Target: GyrI-like domain-containing protein from Cytophagales (possibly a single domain of it).

Target sequence: MDPKIIKIESKNLIGMSVITTPSDQEATGQLWKSFMPYRNKIKNVSNDNLYSVQIFPKHTNFKDFNAETPFQKWAAVEVNEIESIPEGMKALNLPKGEYAIFIHHGPSRNFPKTAQYIFGMWLPNSIYEFDHRPQFEVMGTEYKGHDDEDSQEEVWIPIKRKPNY

Starting binder sequence: DDDDDDDDDEEEEEEKEKAIEELKKILEIIYGDEEEVEAIIKLFKKIDPKNLILAYKMVEFNYGKSKALREIFGK

Structure prediction before any mutation:
């Protein structure tokens, strides 16, 4: 599964966010449950996609990571321009740069295989490494749900060339 | 002198083993099924330590997201 490599201009998102930990397994669900009923209040929406964004602390490394390590999550939509922000929502800018775009196939329980391919096989054997910008997923018309074997969503990995390339 | 390289390899291996054990504990919270967690851990052991947290975050966030969306969209 070869990704599409693309360079984009910045994206403007509006949505809701939470800072949570691995031990709080309800936070992500509550974020989406809070966001979805009110997303139609967002003006100037550029497309019908849903954006799922992960923002990593810049200094988090694997040996300090545990069930209480905080990180930020977003549920959002893309807007052409940020004109107004509904009550309880915030704006997020996704910086311009290069991305590797993978397609996740099937149910959510398949994500470990997708993650292993991206981070265990593709990225290490490429000329790229992870760039410290938000990673995100885009759920469009091919997203079919938690258990659907035919579901697809885009996985956008921020990348930069390795130091020796 | 080359023994320093061996010490570095042992320390790096030990750090990876500790990281995998922490991820296993976290995945057990999320999935609650020991066999499923062991299958995930088998995949994650193949991931370079510097990318391991990225793989975990992708799995954790998308699992919770899609469960919530199933209730909202009926999927």
């Amino acid at each position: 599964m070869d990704p599409k490599i693309i360079k984009i201009e910045s994206k403007n998102l509006i949505g809701m966010s939470v800072i949570t930990t691995p031990s709080d397994q309800e936070a992500t669900g509550q974020l989406w449950k809070s966001f979805m009923p009110y997303r139609n209040k967002i003006k100037n929406v550029s497309n019908d996609n849903l954006y799922s964004v992960q923002i990593f602390p810049k200094h988090t490394n694997f040996k300090d990571f545990n069930a209480e390590t905080p990180f930020q999550k977003w549920a959002a939509v893309e807007v052409n321009e940020i004109e107004s922000i509904p009550e309880g929502m915030k704006a997020l800018n996704l910086p311009k740069g290069e991305y590797a775009i993978f397609i996740h196939h099937g149910p959510s329980r398949n994500f470990p295989k997708t993650a292993q391919y991206i981070f265990g096989m593709w990225l290490p054997n490429s000329i790229y490494e992870f760039d410290h910008r938000p990673q995100f997923e885009v759920m469009g018309t091919e997203y079919k749900g938690h258990d659907d074997e035919d579901s697809q969503e885009e996985v956008w990995i921020p990348i930069k060339r390795k130091p020796n390339y | 002198d080359d023994d320093d390289d061996d010490d570095d390899d042992e320390e790096e291996e030990e750090e990876k083993e500790k990281a995998i054990e922490e991820l296993k504990k976290i995945l057990e919270i999320i999935y609650g099924d020991e066999e499923e967690v062991e299958a995930i851990i088998k995949l994650f052991k193949k991931i370079d330590p510097k990318n391991l947290i990225l793989a975990y975050k992708m799995v954790e966030f998308n699992y919770g997201k899609s469960k919530a969306l199933r209730e909202i969209f009926g999927k």

All structures and mutational effects described here were computed, and none was measured experimentally.

## Mutant 1

Predicted affinity for the Ile26→Met, Ile47→Asp, Ile72→Val mutant fell sharply relative to the parent sequence (the best design so far, initially the starting binder). Ile26 in helix 1 had rested against target Pro22 and Phe65 to Ala67, the loop residue Ile47 against target Gln116, Phe119 and Gly120, and Ile72 in helix 3 against target Lys33 and Met36. The mutant could not be placed reliably. A charge beside target Phe119 may have been costly, but no mutation was isolated, and none was kept.

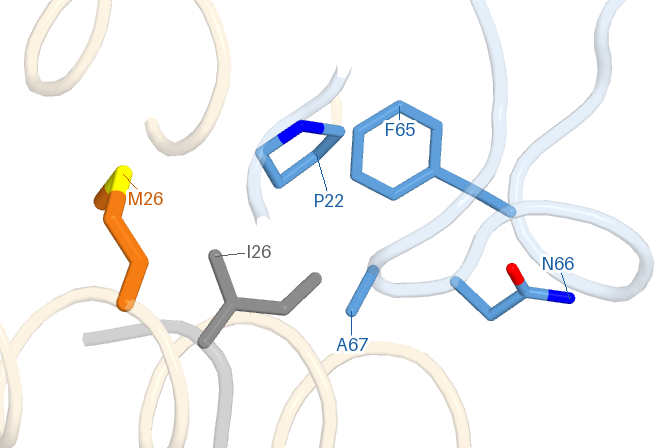
Ile26→Met, overlaid on the parent's pose near target Pro22, Phe65, Asn66 and Ala67, with the old side chain gray, the new one orange and target residues blue. Here and below, any dashes link polar atoms that lie close in one sampled model; the text counts only contacts that most of the models share.

## Mutant 2

Ile29→Phe, Leu43→Trp and Leu69→Val were computed to be strongly detrimental to binding and were discarded. Phe29 still met target Gln25, but Trp43 in helix 2 lost target Pro112 and Lys113. In helix 3, Val69 retained target Trp32 and Tyr143 while losing Met36 and Met139, suggesting that this hydrophobic patch needed leucine's longer reach.

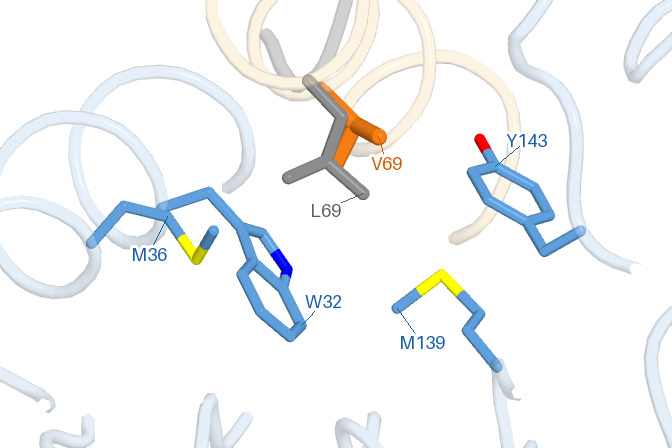
Leu69→Val with target Trp32, Met36, Met139 and Tyr143.

## Mutant 3

The Ile40→Phe, Pro49→Arg, Ala68→Met mutant was expected to bind less tightly than the parent sequence and was not retained. Phe40 in helix 2 added target Lys113 to its Pro112 contact, and Met68 in helix 3 reached target Thr28 as well as Gly29. However, Arg49 gave up proline's packing against target Phe62, and helix 1 exchanged contacts around target Phe65 for others around Pro112.

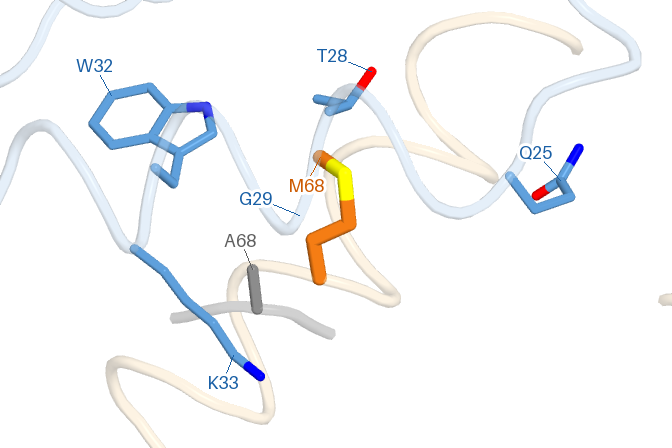
Ala68→Met with target Thr28, Gly29 and Trp32.

## Mutant 4

Introducing Ile40→Val, Phe44→Leu and Glu71→Ile gave a much weaker predicted binder, which was dropped. Val40 still touched target Pro112, but Leu44, also in helix 2, no longer did. Ile71 in helix 3 could not replace glutamate's salt bridge to target Lys33. Either loss could have contributed.

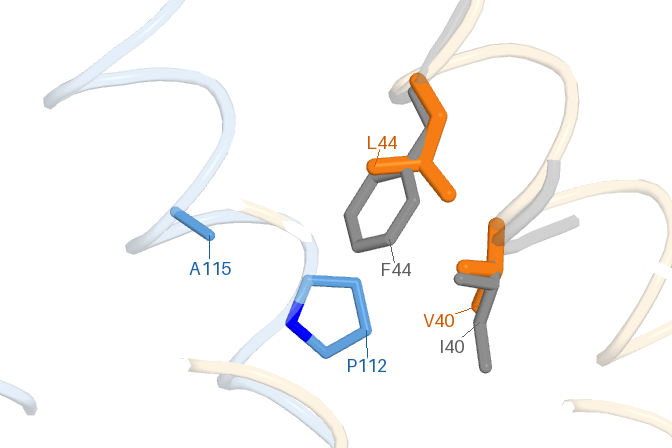
Ile40→Val and Phe44→Leu with target Pro112 and Ala115.

## Mutant 5

Computationally, the binder carrying Ala19→Asp, Asn51→Asp and Phe61→Met compared very poorly with the parent sequence, which was kept. No dependable binding mode emerged. Ala19 and Asn51 had faced target Phe62 and Phe119, respectively, both poor partners for a carboxylate. Phe61 in helix 3 had lain against target Thr28, Ser52 to Gln54 and Lys73, a site that flexible methionine might fill less well.

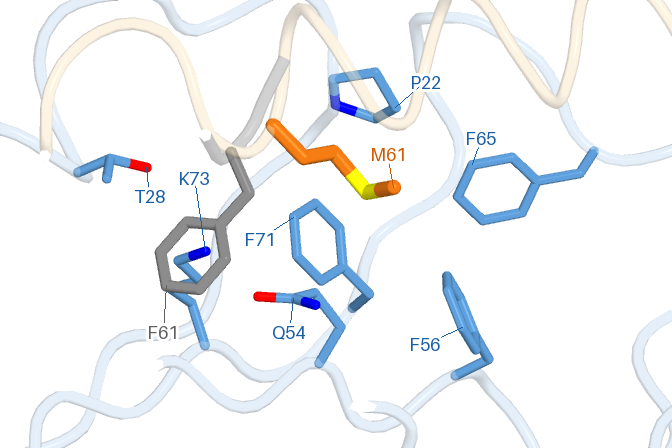
Phe61→Met with target Thr28, Gln54, Phe56 and Lys73.

## Mutant 6

When Ala19→Met, Ile53→Arg and Asn62→Ile were applied, predicted binding declined, and the parent sequence stood. In helix 3, Ile62 stayed against target Phe111 and Glu137 but lacked asparagine's hydrogen bond to the latter, plausibly leaving that carboxylate short of a partner. Met19 and Arg53 only grazed target Phe65, whereas Ala19 had contacted target Phe62, and Ile53 target Thr60 and Phe65.

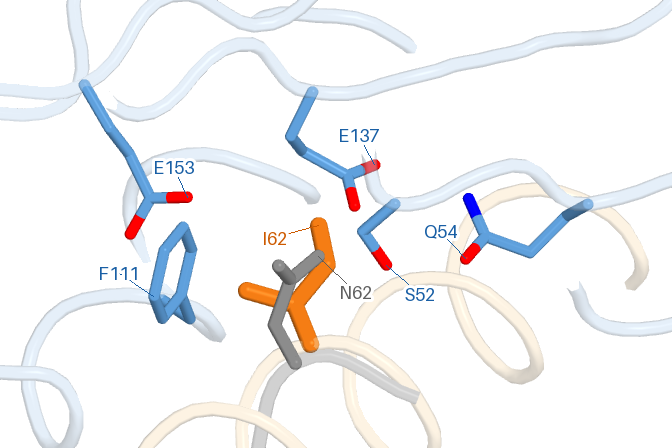
Asn62→Ile with target Phe111, Glu137 and Glu153.

## Mutant 7

Predicted affinity for the Lys65→Asp, Ser66→Ala, Phe73→Val mutant, altered only in helix 3, decreased, and it was set aside. Asp65 traded lysine's salt bridge to target Glu153 for one to target Lys73 and hydrogen-bonded to target Trp32 and Ser52, but lay close to the like charge of target Glu137. Ala66 lost serine's hydrogen bonds to target Ser108 and His146, although its backbone bonded to target Tyr143. Val73 scarcely reached target Met36 and Leu50, which phenylalanine had covered.

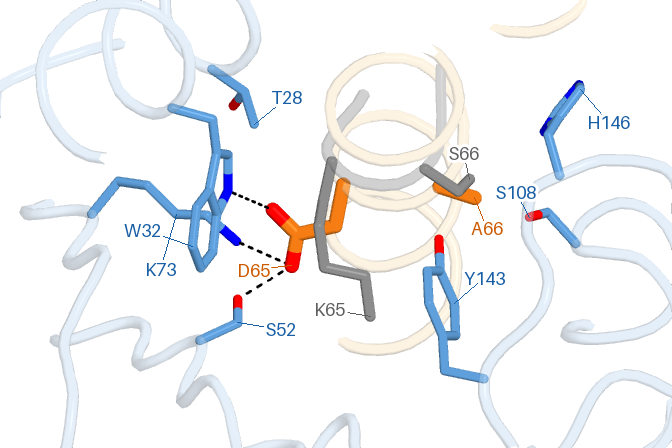
Lys65→Asp and Ser66→Ala with target Trp32, Ser52, Lys73, Ser108, Tyr143 and His146.

## Mutant 8

The computed effect of Phe44→Val, Lys46→Tyr and Phe73→Asn on binding was strongly negative, and none was adopted. The complex was too uncertain to assign new contacts. Lys46 in helix 2 had been marginal to the interface, so removal of the rings facing target Pro112 (Phe44) and target Met36 and Leu50 (Phe73) seemed the likelier cause.

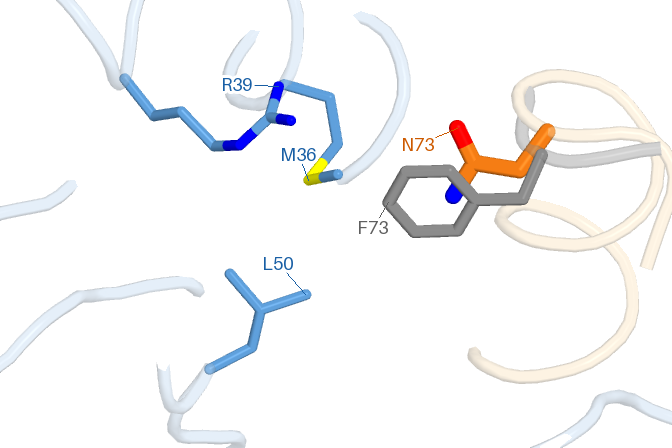
Phe73→Asn with target Met36, Arg39 and Leu50.

## Mutant 9

The Phe44→His, Leu54→Val, Lys57→His mutant was expected to bind far less tightly than the parent sequence and was discarded. Its position on the target was unresolved. In helix 3, Leu54 had nestled among target Phe56, Phe119 and Phe130, and Lys57 against target Phe56 and Phe71. Shorter valine and more polar histidine at position 44 may both have weakened hydrophobic packing.

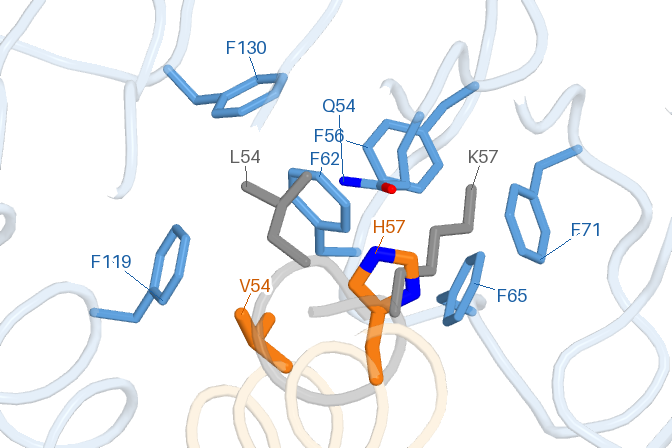
Lys57→His and Leu54→Val with target Phe56, Phe71, Phe119 and Phe130.

## Mutant 10

Substituting Ala19→Ile, Met58→Leu and Ile72→Asn produced a weaker predicted binder, leaving the parent sequence unchanged. Ile19 added target Phe65 to its Phe62 contact. Leu58 in helix 3 kept target Phe111, Ala115 and Val155 but exchanged Ile118 and Phe119 for Glu137. Asn72 lost target Lys33 and set a polar amide against target Met36, a possible source of the decline.

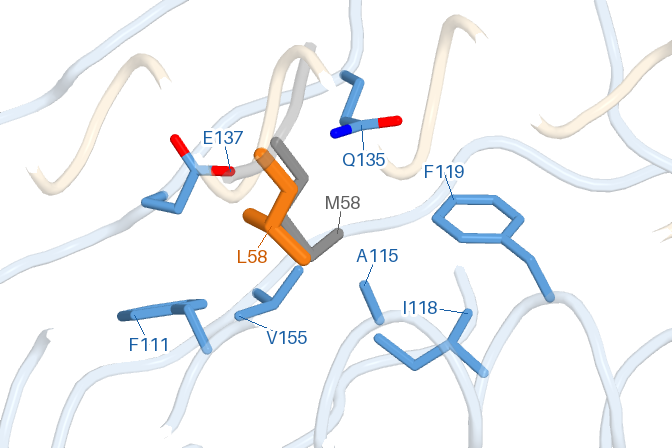
Met58→Leu with target Phe111, Ala115, Phe119, Glu137 and Val155.

## Mutant 11

Computationally, the binder carrying Ile29→Leu, Met58→Thr and Lys75→Ser bound comparably to the parent sequence, which remained in place. Leu29 in helix 1 shifted from target Gln25 to Ser23, and terminal Ser75 relinquished target Lys144 and Gly145. Thr58 retained target Phe111 and Ala115 and hydrogen-bonded to target Gln135, which perhaps offset its reduced packing in this partly polar pocket.

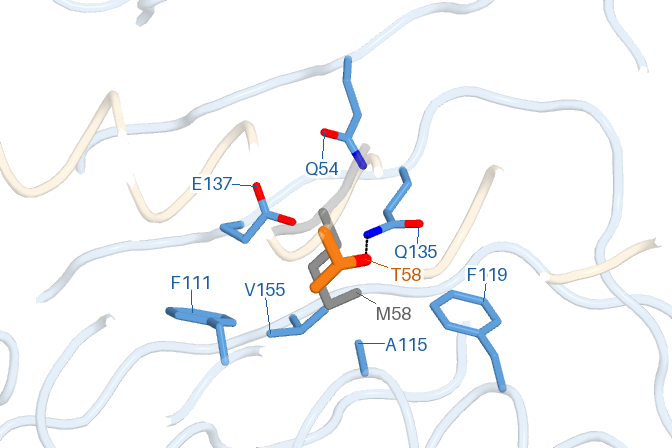
Met58→Thr with target Phe111, Ala115 and Gln135.

## Mutant 12

With Glu22→Gln, Ile40→Phe and Met58→Phe applied, predicted binding rose, and this mutant became the parent sequence. Phe58 kept target Phe111, Ala115, Phe119 and Val155 and exchanged Ile118 for Thr114, while Phe40 spanned target Pro112 and Lys113. Gln22 in helix 1 left target Asn66, and nearby Leu27 and Ile30 gained target Pro112. Because Phe40 and a similar helix 1 rearrangement had appeared in mutant 3, neither alone accounted for the gain. Fuller packing by Phe58 may have helped.

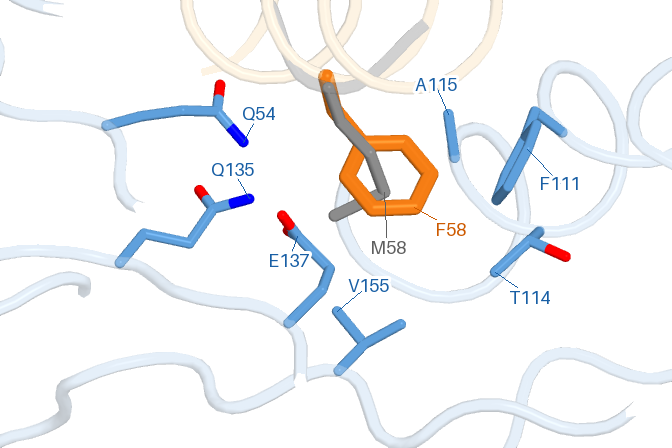
Met58→Phe with target Phe111, Thr114, Ala115 and Val155.

## Mutant 13

Predicted affinity for the Glu15→Leu, Ile47→Tyr, Tyr63→Gln mutant dropped steeply, and it was not carried forward. Leu15 in helix 1 added target Lys63 to its Phe62 contact. Tyr47 stayed on target Phe119 and Gly120 and gained hydrogen bonds to the target backbone. Conversely, Gln63 in helix 3 lost tyrosine's packing against target Ser108 and His146, and Phe44 lost target Pro112. These losses may have outweighed the new bonds.

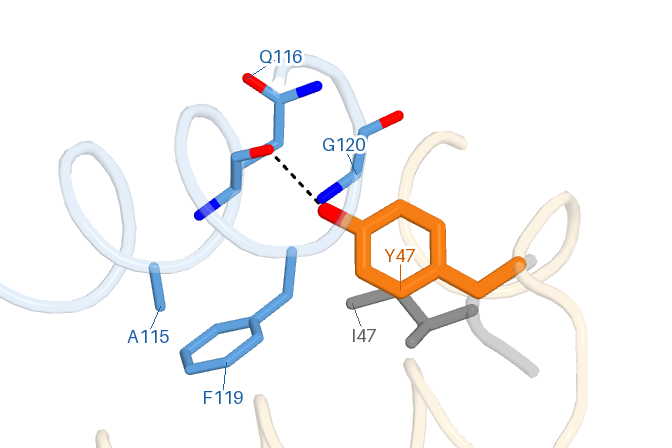
Ile47→Tyr with target Gln116, Phe119 and Gly120.

## Mutant 14

Lys57→Leu, Glu60→Ser and Lys65→Thr, all in helix 3, were computed to be roughly neutral for binding and were not adopted. Leu57 kept target Pro22, Phe56 and Phe65, lost Phe71, and removed a positive charge near target Lys73. Ser60 replaced a salt bridge to target Lys73 with a hydrogen bond to target Gln25. Thr65 lost the bridge to target Glu153 but retained target Trp32 and Met139. The salt bridges thus appeared dispensable or compensated.

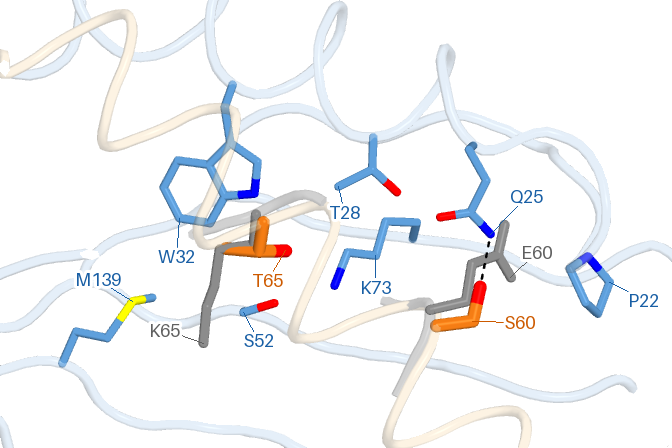
Lys65→Thr and Glu60→Ser with target Gln25, Trp32, Lys73 and Met139.

## Mutant 15

The Tyr31→Gln, Phe44→Tyr, Arg70→Trp mutant was expected to bind about as well as the parent sequence, which was retained. Gln31 in helix 1 preserved a hydrogen bond to the backbone of target Arg109, with less packing. Trp70 in helix 3 kept target His146 but lost the salt bridge to target Asp147. Tyr44 still lay on target Pro112 and Gln116 and bonded to the Pro112 backbone. Unlike leucine, valine or histidine, tyrosine conserved the benzene ring, which may explain its tolerance.

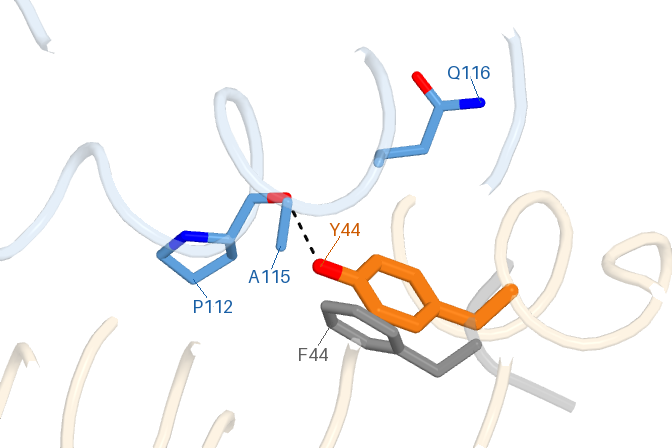
Phe44→Tyr with target Pro112, Ala115 and Gln116.

## Mutant 16

Introducing Glu15→His, Phe58→Leu and Lys65→Thr gave a stronger predicted binder, which became the parent sequence. His15 moved from target Phe62 to Asp64 and Asn66, hydrogen-bonding to the latter. Leu58 kept target Phe111 and Val155 and exchanged Thr114, Ala115 and Phe119 for Gln135 and Glu137. Thr65 gave up target Glu153 but hydrogen-bonded to target Trp32. Leu58 and Thr65 had each appeared in mutants that did not improve, so the gain may have come from His15 or from the combination.

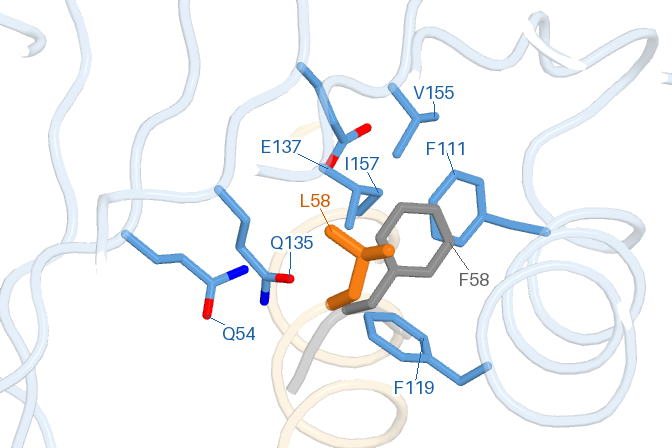
Phe58→Leu with target Phe111, Gln135, Glu137 and Val155.

## Mutant 17

Computationally, the binder carrying Phe40→Asn, Lys57→Ile and Arg70→His bound much like the parent sequence and did not replace it. Asn40 only brushed target Pro112, and His70 kept target His146 without arginine's bridge to target Asp147. Ile57 gave up hydrogen bonds to target Gln54, Ala67 and Thr69 but settled against target Phe56, Phe62 and Phe65, where hydrophobic packing may have compensated.

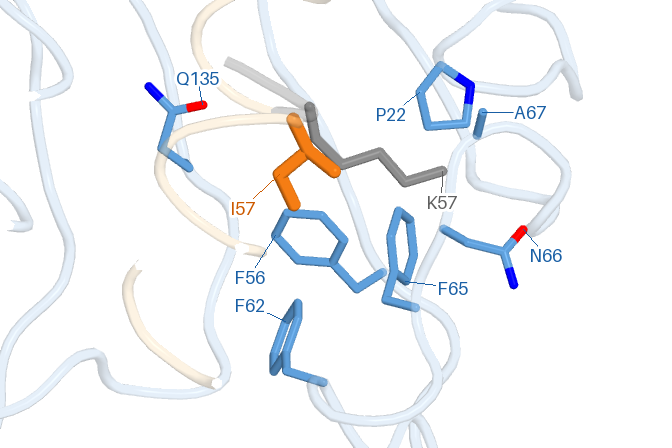
Lys57→Ile with target Phe56, Phe62, Phe65 and Ala67.

## Best design and target preferences

The best design was mutant 16, which carried Glu15→His, Glu22→Gln, Ile40→Phe, Met58→Leu and Lys65→Thr relative to the start. It had a confidently modelled interface and was predicted to bind far better than the starting binder.

Final binder sequence: DDDDDDDDDEEEEEHKEKAIEQLKKILEIIYGDEEEVEAFIKLFKKIDPKNLILAYKLVEFNYGTSKALREIFGK

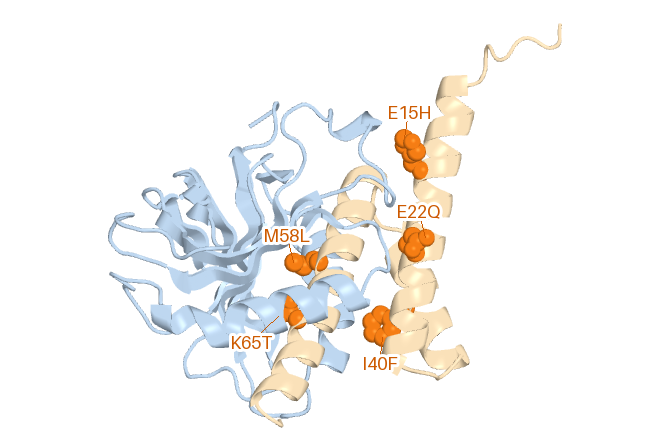
The final complex, with the target pale blue, the binder pale orange and side chains differing from the start shown as orange spheres.

Because mutations were always combined, preferences at single positions remained inferences. The predictions favored an interface carried by helix 3, with Leu54 among the target's phenylalanines, Phe61 against target Ser52 to Gln54, and large hydrophobic residues at 69, 72 and 73 around target Trp32 and Met36. Polar partners appeared useful at Asn62 (target Glu137), Ser66 (target His146) and Glu71 (target Lys33), as did Tyr63 against target His146. Outside that helix, the predictions favored phenylalanine or tyrosine at 44 over target Pro112, and Ile47 beside target Phe119.

Leucine or phenylalanine at 58, by target Phe111, featured in the improved designs, as did histidine at 15 and threonine at 65, both able to hydrogen-bond. Positions 40, 57 and 70 tolerated some changes in polarity or charge, and several salt bridges appeared replaceable. The predictions disfavored mutants that shortened the hydrophobic anchors, removed the benzene ring at 44, or placed aspartate beside the target's phenylalanines or Glu137.